The target is a Dabb family protein from Bacteroidota.

Target sequence: MPSEQLPATKKSTDMKEPFVHAVYFWLKEPENLEARKKFEASIKAFIQQSAYVRSSHIGTPAPTSRPVIDSSYSYSLVVTFDSKEDQDKYQEEPVHLKFIEECKELWEKVVVYDSIVLGNEK

Starting antibody Fv, numbered sequentially along each chain: VH: QVQLQQSGAEVKKPGESLKISCKGSGYSFAYSFLGWVRQMPGKGLEWMGIIYPALSKARYSPSFQGQVTISADKSISTAYMQWSSLKASDTAMYYCAREGPRPSGTGGFSYTNALDIWGQGTMVTVSS VL: DIQMTQSPSTLSASVGDRVTITCRASQSIKSHLAWYQQKPGKAPKLLIYQASTLESGVPSRFSGSESGTEFTLTISSLQPDDFATYYCQQTYSSPFTFGQGTKLEIK

This is the structural model for those sequences.
């Protein structure tokens, strides 16, 4: 079909970075405004100062309600890296370590999903 | 093998200084919180404080603030507790213990603050 | 600081008995409670975290439960290896205080 000749090589919807680090946080006291303010200040400062994060999204559960949606978390963090090696360096950054030290007592649970772009070309 | 190995028993006189050690192996020492617990002879357990070795950042129970110094040297996977001037009331067993994330019953990991791996203890005896 | 009150102080029991040890927090700690076993001359050993979750390698005869600010450690059928001192610890906020301990003695 002629539609295959369209400029389908455009990848405007693809993320630029091959490595995605997605983190979901449950706070011990999700309705505690002081705890939320502390977490938000700490995570924003950390991400702003990281030398390795390429793109970031810090969010809360969106107002969606389908049965497959788990909206029980308090915050999400999605960051991207050029490589696994950069993610490893990010883990050791003083600003990341400071974030953990400041916020660990606020956390009930944390879930992490690390992923690599499908078809990871070498 | 996750292990915490503590320095040997100490017998000291009041007014002397002391530094005891706790060496971790078999896990990521720098990135795991490490607690300290005192047990006076015939008594229960007392939480003294915690350190994050990667930052050399210690926090203390109010009962022990200013009484001891908790520190770490992550390059040799070792934490320390130090007294500048011992008192007879410092006579006790001192434990180091690791705090680690634990599997959550609902998936993921929880920061439980529970102490999952313990050193064997260092007995400190302070007598005139 | 959150105070943890443990009872009884001493408990005498026989092999095969069902025993319970109670710990009460001075305020809500939700499920943030750990249980430890300590034998004479040994370091404490973690048994239970988050009130009811068994640490890996702990026998299934141990269980934990909670009701409000009261927490219970149960040993369903006491074994010779279970004679020890037991401690609860609140793990909700620092300082992470312990109960005073319960010595479980052979009768």
């Amino acid at each position: 079909m002629p539609s295959e000749q369209l400029p389908a090589t455009k990848k405007s919807t693809d993320m630029k970075e091959p490595f995605v680090h997605a983190v979901y946080f449950w706070l011990k006291e999700p309705e505690n405004l002081e705890a939320r303010k502390k977490f938000e200040a700490s995570i924003k400062a950390f991400i702003q100062q990281s030398a390795y994060v390429r793109s970031s999204h810090i969010g809360t559960p969106a107002p969606t309600s389908r049965p497959v949606i788990d909206s029980s978390y308090s915050y999400s963090l999605v960051v991207t890296f050029d490589s696994k090696e950069d993610q490893d360096k990010y883990q050791e950054e003083p600003v990341h370590l400071k974030f953990i030290e400041e916020c660990k007592e606020l956390w009930e649970k944390v879930v992490v999903y690390d992923s690599i772009v499908l078809g990871n070309e070498k | 093998q996750v292990q915490l190995q503590q320095s040997g028993a100490e017998v000291k006189k009041p007014g002397e200084s002391l530094k005891i050690s706790c060496k971790g192996s078999g896990y990521s020492f720098a990135y795991s919180f490490l607690g300290w617990v005192r047990q006076m002879p015939g008594k229960g357990l007392e939480w003294m404080g915690i350190i994050y070795p990667a930052l050399s950042k210690a926090r203390y129970s109010p009962s022990f603030q200013g009484q001891v110094t908790i520190s770490a040297d992550k390059s040799i996977s070792t934490a320390y507790m130090q007294w500048s001037s011992l008192k007879a009331s410092d006579t006790a067993m001192y434990y180091c213990a690791r705090e680690g994330p634990r599997p959550s019953g609902t998936g993921g990991f929880s920061y439980t603050n529970a102490l999952d791996i313990w050193g064997q203890g260092t007995m400190v005896t302070v007598s005139s | 600081d959150i105070q943890m009150t443990q009872s009884p102080s001493t408990l005498s029991a026989s092999v095969g008995d069902r025993v319970t040890i109670t710990c009460r927090a001075s305020q809500s700690i939700k499920s943030h409670l750990a249980w430890y076993q300590q034998k004479p001359g040994k370091a404490p050993k973690l048994l239970i975290y988050q009130a009811s979750t068994l640490e890996s390698g702990v026998p299934s005869r141990f269980s934990g439960s909670e009701s409000g600010t009261e927490f219970t450690l149960t040993i369903s059928s006491l074994q010779p290896d279970d004679f020890a001192t037991y401690y609860c610890q609140q793990t909700y906020s620092s300082p992470f205080t312990f109960g005073q301990g319960t010595k479980l003695e052979i009768k």

All structures and binding effects here are computed, not measured, and may be mistaken.

## Step 1: Heavy 33 and 55, light 96

Heavy F33L + heavy L55N + light F96Y underperforms the starting design in silico by a wide margin. Originally, heavy Phe33 in CDR-H1 rests against target Ile100, Glu101 and Lys104, heavy Leu55 in CDR-H2 against target Leu97, Lys98 and Glu101, and light Phe96 in CDR-L3 against target Glu105. The mutant has no reliable pose. Reduced nonpolar contact with this helix is a plausible cause, but no single mutation can be blamed.

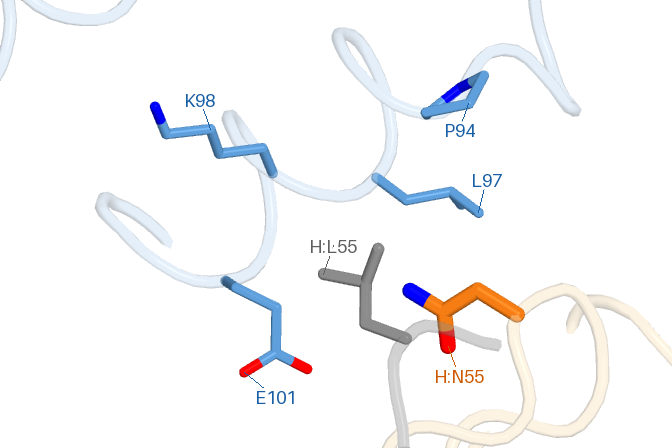
Heavy L55N near target Leu97, Lys98 and Glu101, with the old side chain gray, the new one orange and target residues blue. Dashes in these pictures mark polar contacts in a single prediction; the discussion ignores those that don't recur across predictions.

## Step 2: Heavy 109

Heavy F109H matches the starting design in silico and is not kept. Both phenylalanine and histidine at this CDR-H3 position form a hydrogen bond with target Val110. The bond joins two backbones, so it need not depend on the ring.

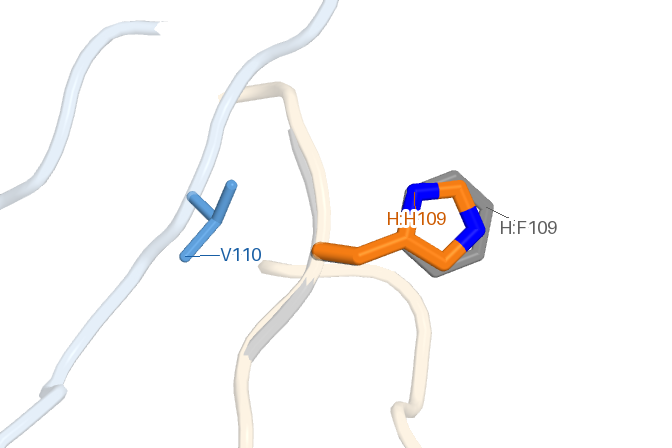
Heavy F109H beside target Val110.

## Step 3: Light 92

Light Y92V also leaves performance in silico about level, so the starting design stays. Valine gives up the tyrosine's packing against target Lys28 and Glu29 and its hydrogen bond to Glu29. The backbone bond to Lys28 survives, and light Thr91 adds another, suggesting that the large side chain is dispensable.

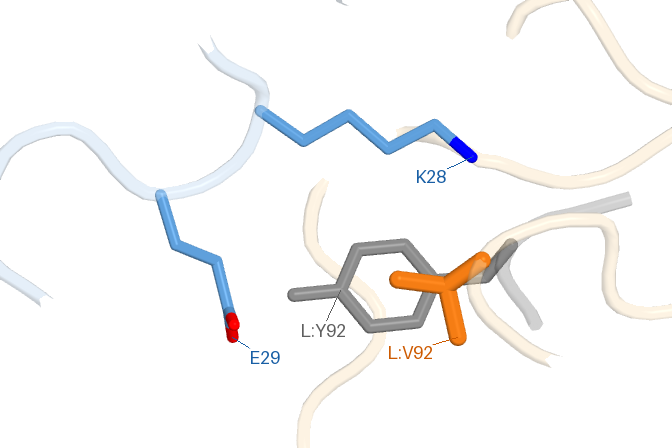
Light Y92V beside target Lys28 and Glu29.

## Step 4: Heavy 33

With heavy F33D, the design underperforms severely in silico. No dependable complex is predicted. A short, charged aspartate probably cannot replace a ring that covers target Ile100 and the nonpolar stems of Glu101 and Lys104.

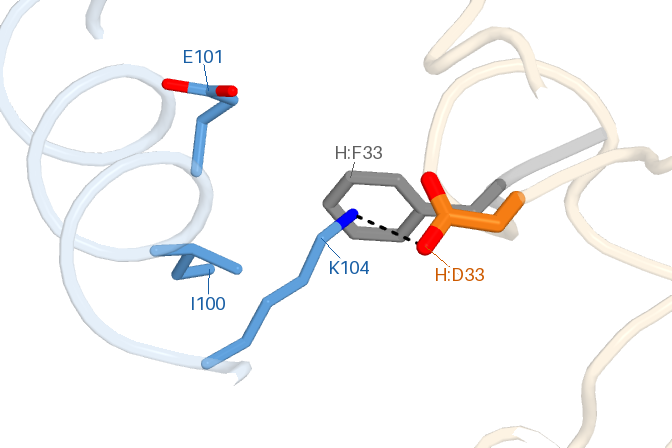
Heavy F33D with target Ile100, Glu101 and Lys104.

## Step 5: Heavy 105, light 92 and 96

Heavy G105D + light Y92S + light F96Y outperforms the starting design in silico and becomes the best design so far. Light Tyr96 still packs against target Glu105, and its hydroxyl allows a new hydrogen bond there. Light Ser92 keeps only the backbone bond to target Lys28, while heavy 105 makes no lasting contact as either residue. Elsewhere, heavy Lys57 loses its salt bridge to target Glu101. The new hydrogen bond may help, but the credit belongs to the set.

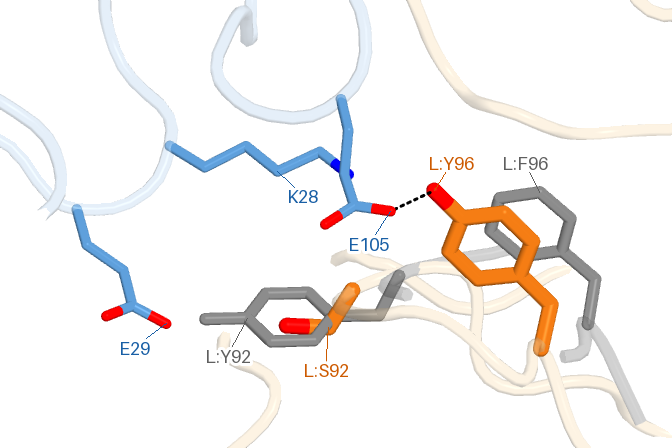
Light Y92S + light F96Y with target Lys28, Glu29 and Glu105.

## Step 6: Heavy 33

Heavy F33H greatly underperforms the best design so far in silico, and its placement on the target is uncertain. Histidine offers a flat ring, but one perhaps too small and polar for the patch around target Ile100.

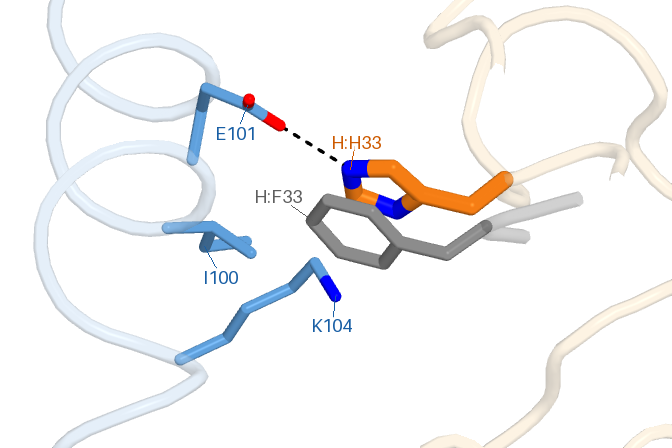
Heavy F33H with target Ile100, Glu101 and Lys104.

## Step 7: Heavy 33 and 110, light 96

Heavy F33P + heavy S110M + light Y96N underperforms sharply in silico and yields no trustworthy pose. It removes the rings that meet target Ile100 and Glu105, and enlarges heavy Ser110, which only grazes target Glu108 and Lys109. Losing heavy Phe33 could be enough, judging from steps 4 and 6.

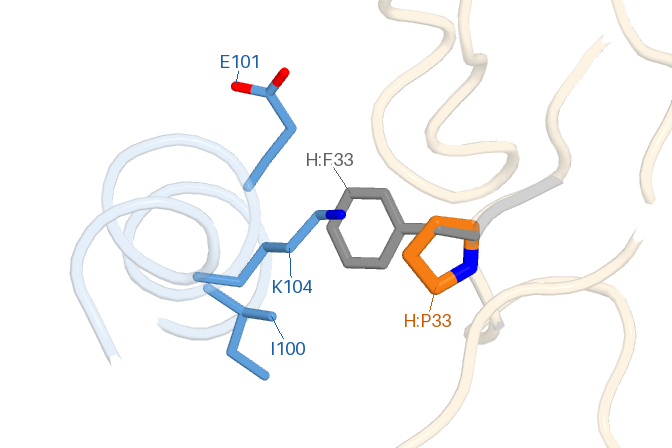
Heavy F33P laid onto the earlier design's pose, near target Ile100, Glu101 and Lys104.

## Step 8: Heavy 33, 55 and 104

In silico, heavy F33D + heavy L55F + heavy S104L underperforms the best design so far. This time heavy Asp33 is placed, trading the ring's packing for a salt bridge to target Lys104. Heavy Phe55 retains target Leu97 and Lys98 but not Glu101, and heavy Leu104 leans on target Lys109, which serine only brushed. Heavy Arg59 shifts its salt bridge from target Glu101 to Glu105. The new contacts apparently do not repay those lost.

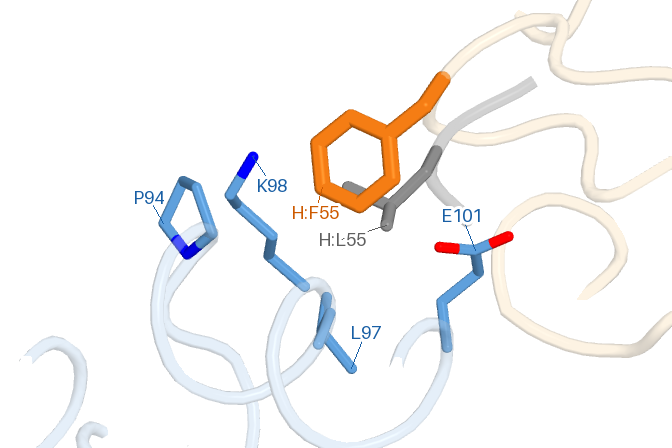
Heavy L55F near target Pro94, Leu97, Lys98 and Glu101.

## Step 9: Heavy 57, 104 and 110

Heavy K57Y + heavy S104Q + heavy S110R underperforms by far in silico, with no credible docked structure. Heavy Lys57 previously lay against target Glu101, and both serines sat lightly beside target Lys109. Crowding or charge repulsion there is possible, but the effects cannot be separated.

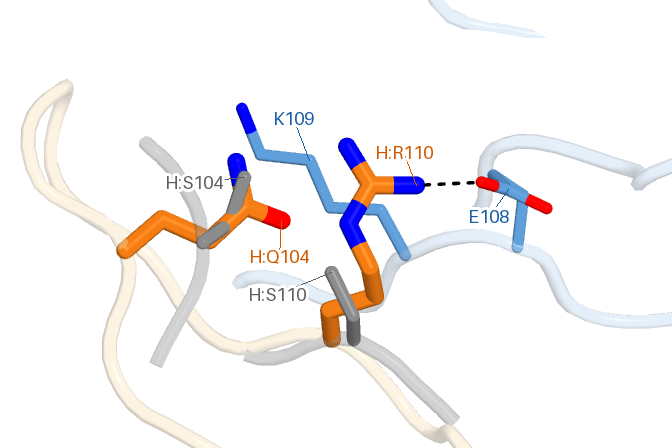
Heavy S110R + heavy S104Q near target Glu108 and Lys109.

## Step 10: Heavy 101

Heavy P101L outperforms the best design so far in silico and is carried forward. Neither residue makes steady contact with the target. Heavy Asn113 switches its hydrogen bond from target Lys104 to Lys28, and light Ser94 gains one to target Glu105. Replacing the rigid proline may let CDR-H3 settle differently, an indirect effect that the contacts cannot confirm.

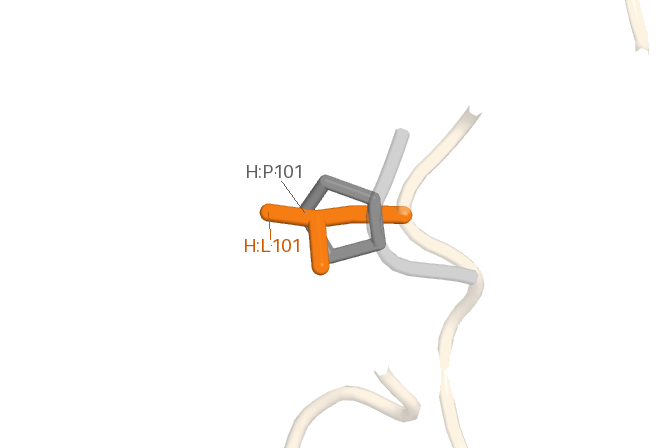
Heavy P101L, with no target residue close enough to draw.

## Step 11: Heavy 33

The heavy F33W variant underperforms heavily in silico. Tryptophan still meets target Glu101 and Lys104 but misses Ile100, and heavy Tyr52, Leu55 and Tyr111 each lose some packing. The larger ring seems to disturb its neighbors, so being aromatic is not enough.

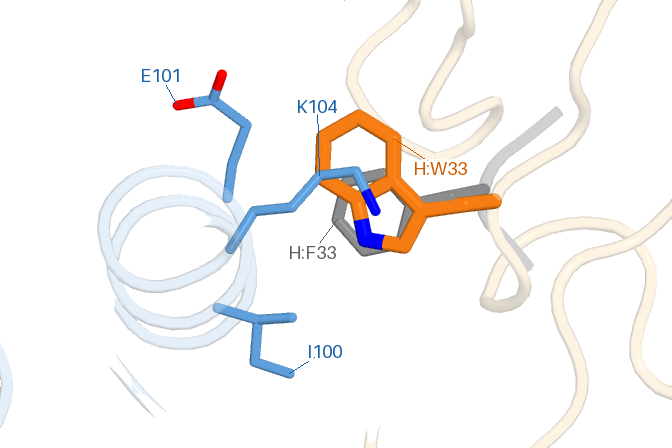
Heavy F33W with target Ile100, Glu101 and Lys104.

## Step 12: Heavy 33

Heavy F33G likewise underperforms drastically in silico, leaving the pose unresolved. Glycine has no side chain to cover target Ile100, Glu101 and Lys104. Together, the substitutions suggest that this site needs both the size and the nonpolar face of phenylalanine.

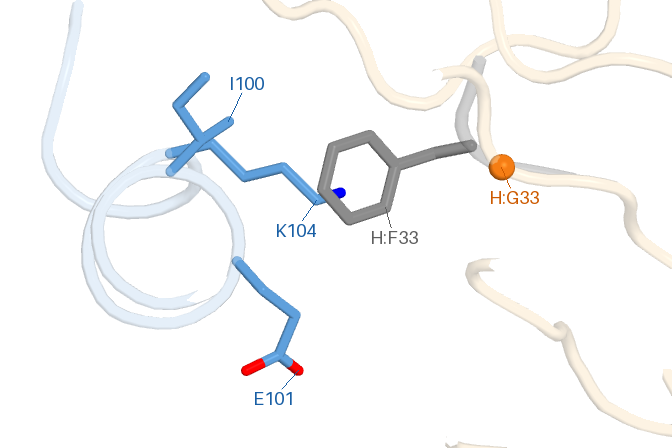
Heavy F33G with target Ile100, Glu101 and Lys104.

## Step 13: Heavy 52

Heavy Y52I underperforms the best design so far in silico by a large margin. The CDR-H2 tyrosine spans target Leu97, Ile100 and Glu101, whereas isoleucine reaches only Leu97. Heavy Leu55 and Lys57 also lose contact with target Glu101. A broad ring appears to suit this stretch of helix better than a compact, branched chain.

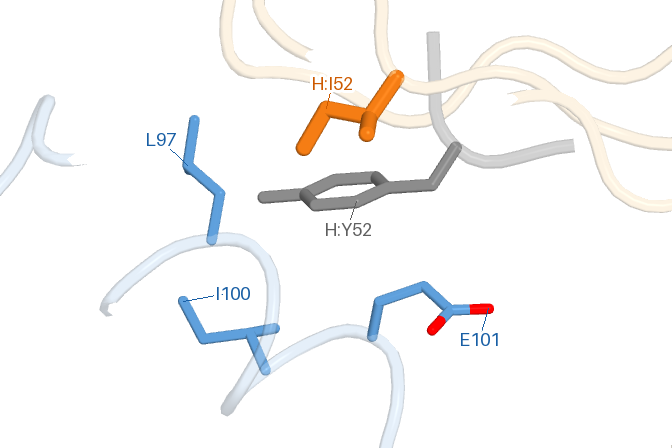
Heavy Y52I with target Leu97, Ile100 and Glu101.

## Step 14: Heavy 57, 106 and 110

Heavy K57R + heavy T106V + heavy S110Q strongly underperforms in silico. Heavy Arg57 adds a salt bridge to target Glu101, and heavy Gln110 adds hydrogen bonds to target Glu108. Heavy Val106, however, merely packs against target Lys109, where threonine bonded through both backbone and side chain. That loss may outweigh the gains, although no variant tests it alone.

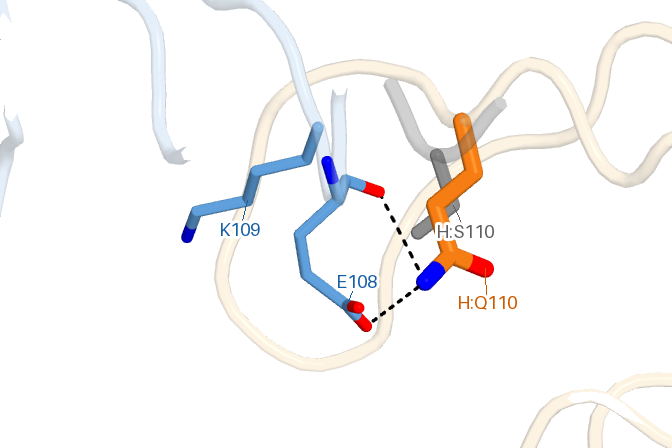
Heavy S110Q beside target Glu108 and Lys109.

## Step 15: Heavy 50

Heavy I50V performs on a par with the best design so far in silico and is not adopted. Isoleucine only just reaches target Lys104, and the shorter valine makes no lasting contact, so this touch probably contributes little.

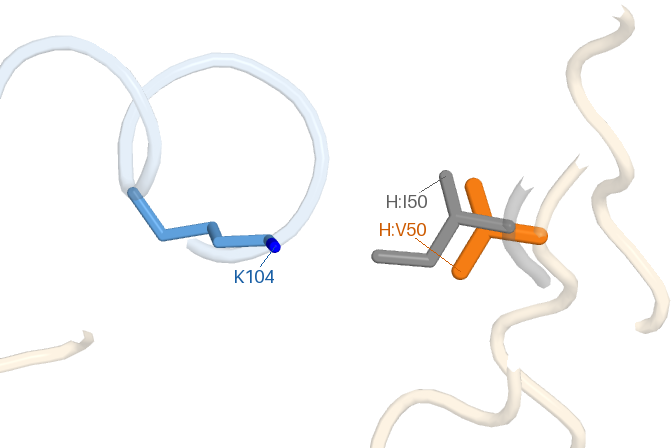
Heavy I50V near target Lys104.

## Step 16: Heavy 113

With heavy N113H, the design outperforms the best design so far in silico and takes its place. Asparagine offered a hydrogen bond to target Lys28. Histidine packs against target Lys28, Lys104 and Glu105 and bonds to the backbone of Trp107, plausibly because its polar ring can do both jobs. Light Lys30 gains a salt bridge to target Glu31. Light Ser94 and Tyr96 give up their bonds to target Glu105, with Tyr96 turning to Lys28.

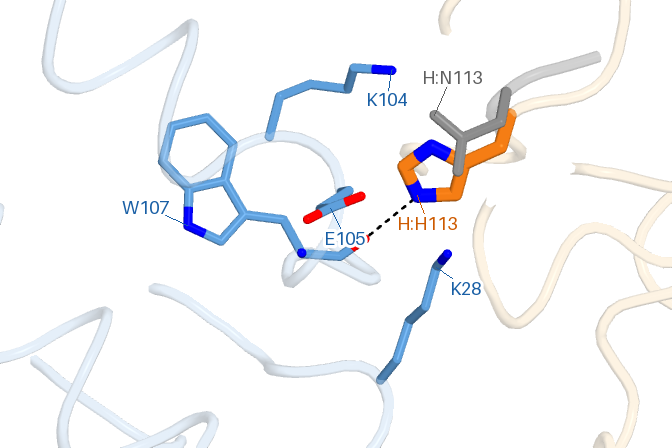
Heavy N113H among target Lys28, Lys104, Glu105 and Trp107.

## Step 17: Heavy 109

Heavy F109Y underperforms steeply in silico. The backbone bond to target Val110 remains, but heavy His113 loses its contacts with target Lys28 and Trp107, and light Lys30 loses its salt bridge. Polar histidine was tolerated here in an earlier design, so tyrosine's extra length may be the trouble. The contacts do not show how the disturbance spreads.

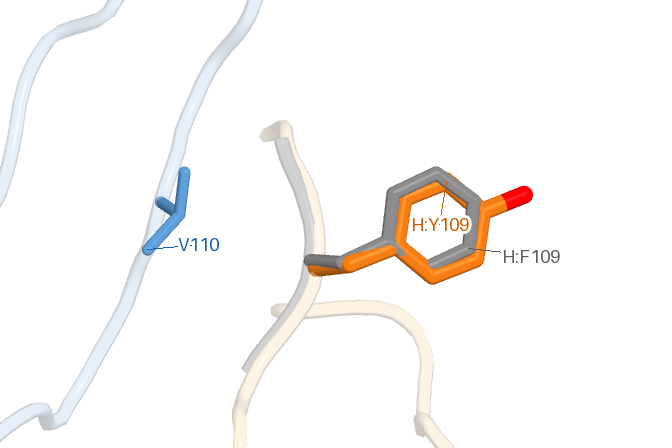
Heavy F109Y beside target Val110.

## What the predictions favor

The best design overall comes from step 16. It carries heavy P101L + heavy G105D + heavy N113H + light Y92S + light F96Y and far outperforms the start in silico, with a confidently modelled interface.

Final sequence: VH: QVQLQQSGAEVKKPGESLKISCKGSGYSFAYSFLGWVRQMPGKGLEWMGIIYPALSKARYSPSFQGQVTISADKSISTAYMQWSSLKASDTAMYYCAREGLRPSDTGGFSYTHALDIWGQGTMVTVSS VL: DIQMTQSPSTLSASVGDRVTITCRASQSIKSHLAWYQQKPGKAPKLLIYQASTLESGVPSRFSGSESGTEFTLTISSLQPDDFATYYCQQTSSSPYTFGQGTKLEIK

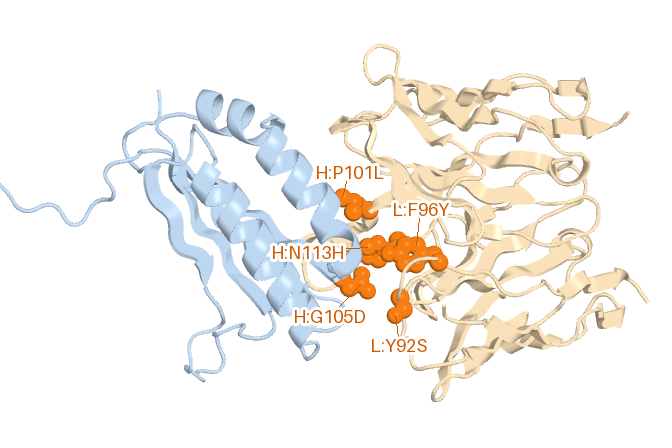
The final complex, with the target pale blue, the binder pale orange and side chains that differ from the start as orange spheres.

On the target helix from Leu97 to Lys104, the predictions favor closely fitted rings at heavy Phe33 and Tyr52, with nonpolar heavy Leu55 alongside. Heavy Arg59 and Glu99, both untested, supply opposite charges for target Glu101 and Lys104.

Along the target strand from Glu108 to Val110, the favored design uses backbone hydrogen bonds from CDR-H3 and the hydroxyl of heavy Thr106. Leucine is preferred to proline at heavy 101, and histidine to asparagine at heavy 113, where target loop and helix meet. The light chain holds target Lys28 through hydrogen bonds, including one from Tyr96, and needs no large side chain at 92.

The predictions argue against replacing heavy Phe33, putting isoleucine at heavy 52 or tyrosine at heavy 109, and, less certainly, enlarging heavy Ser110 or removing the heavy Thr106 hydroxyl. New polar contacts do not improve predicted binding in the variants that sacrifice this established fit.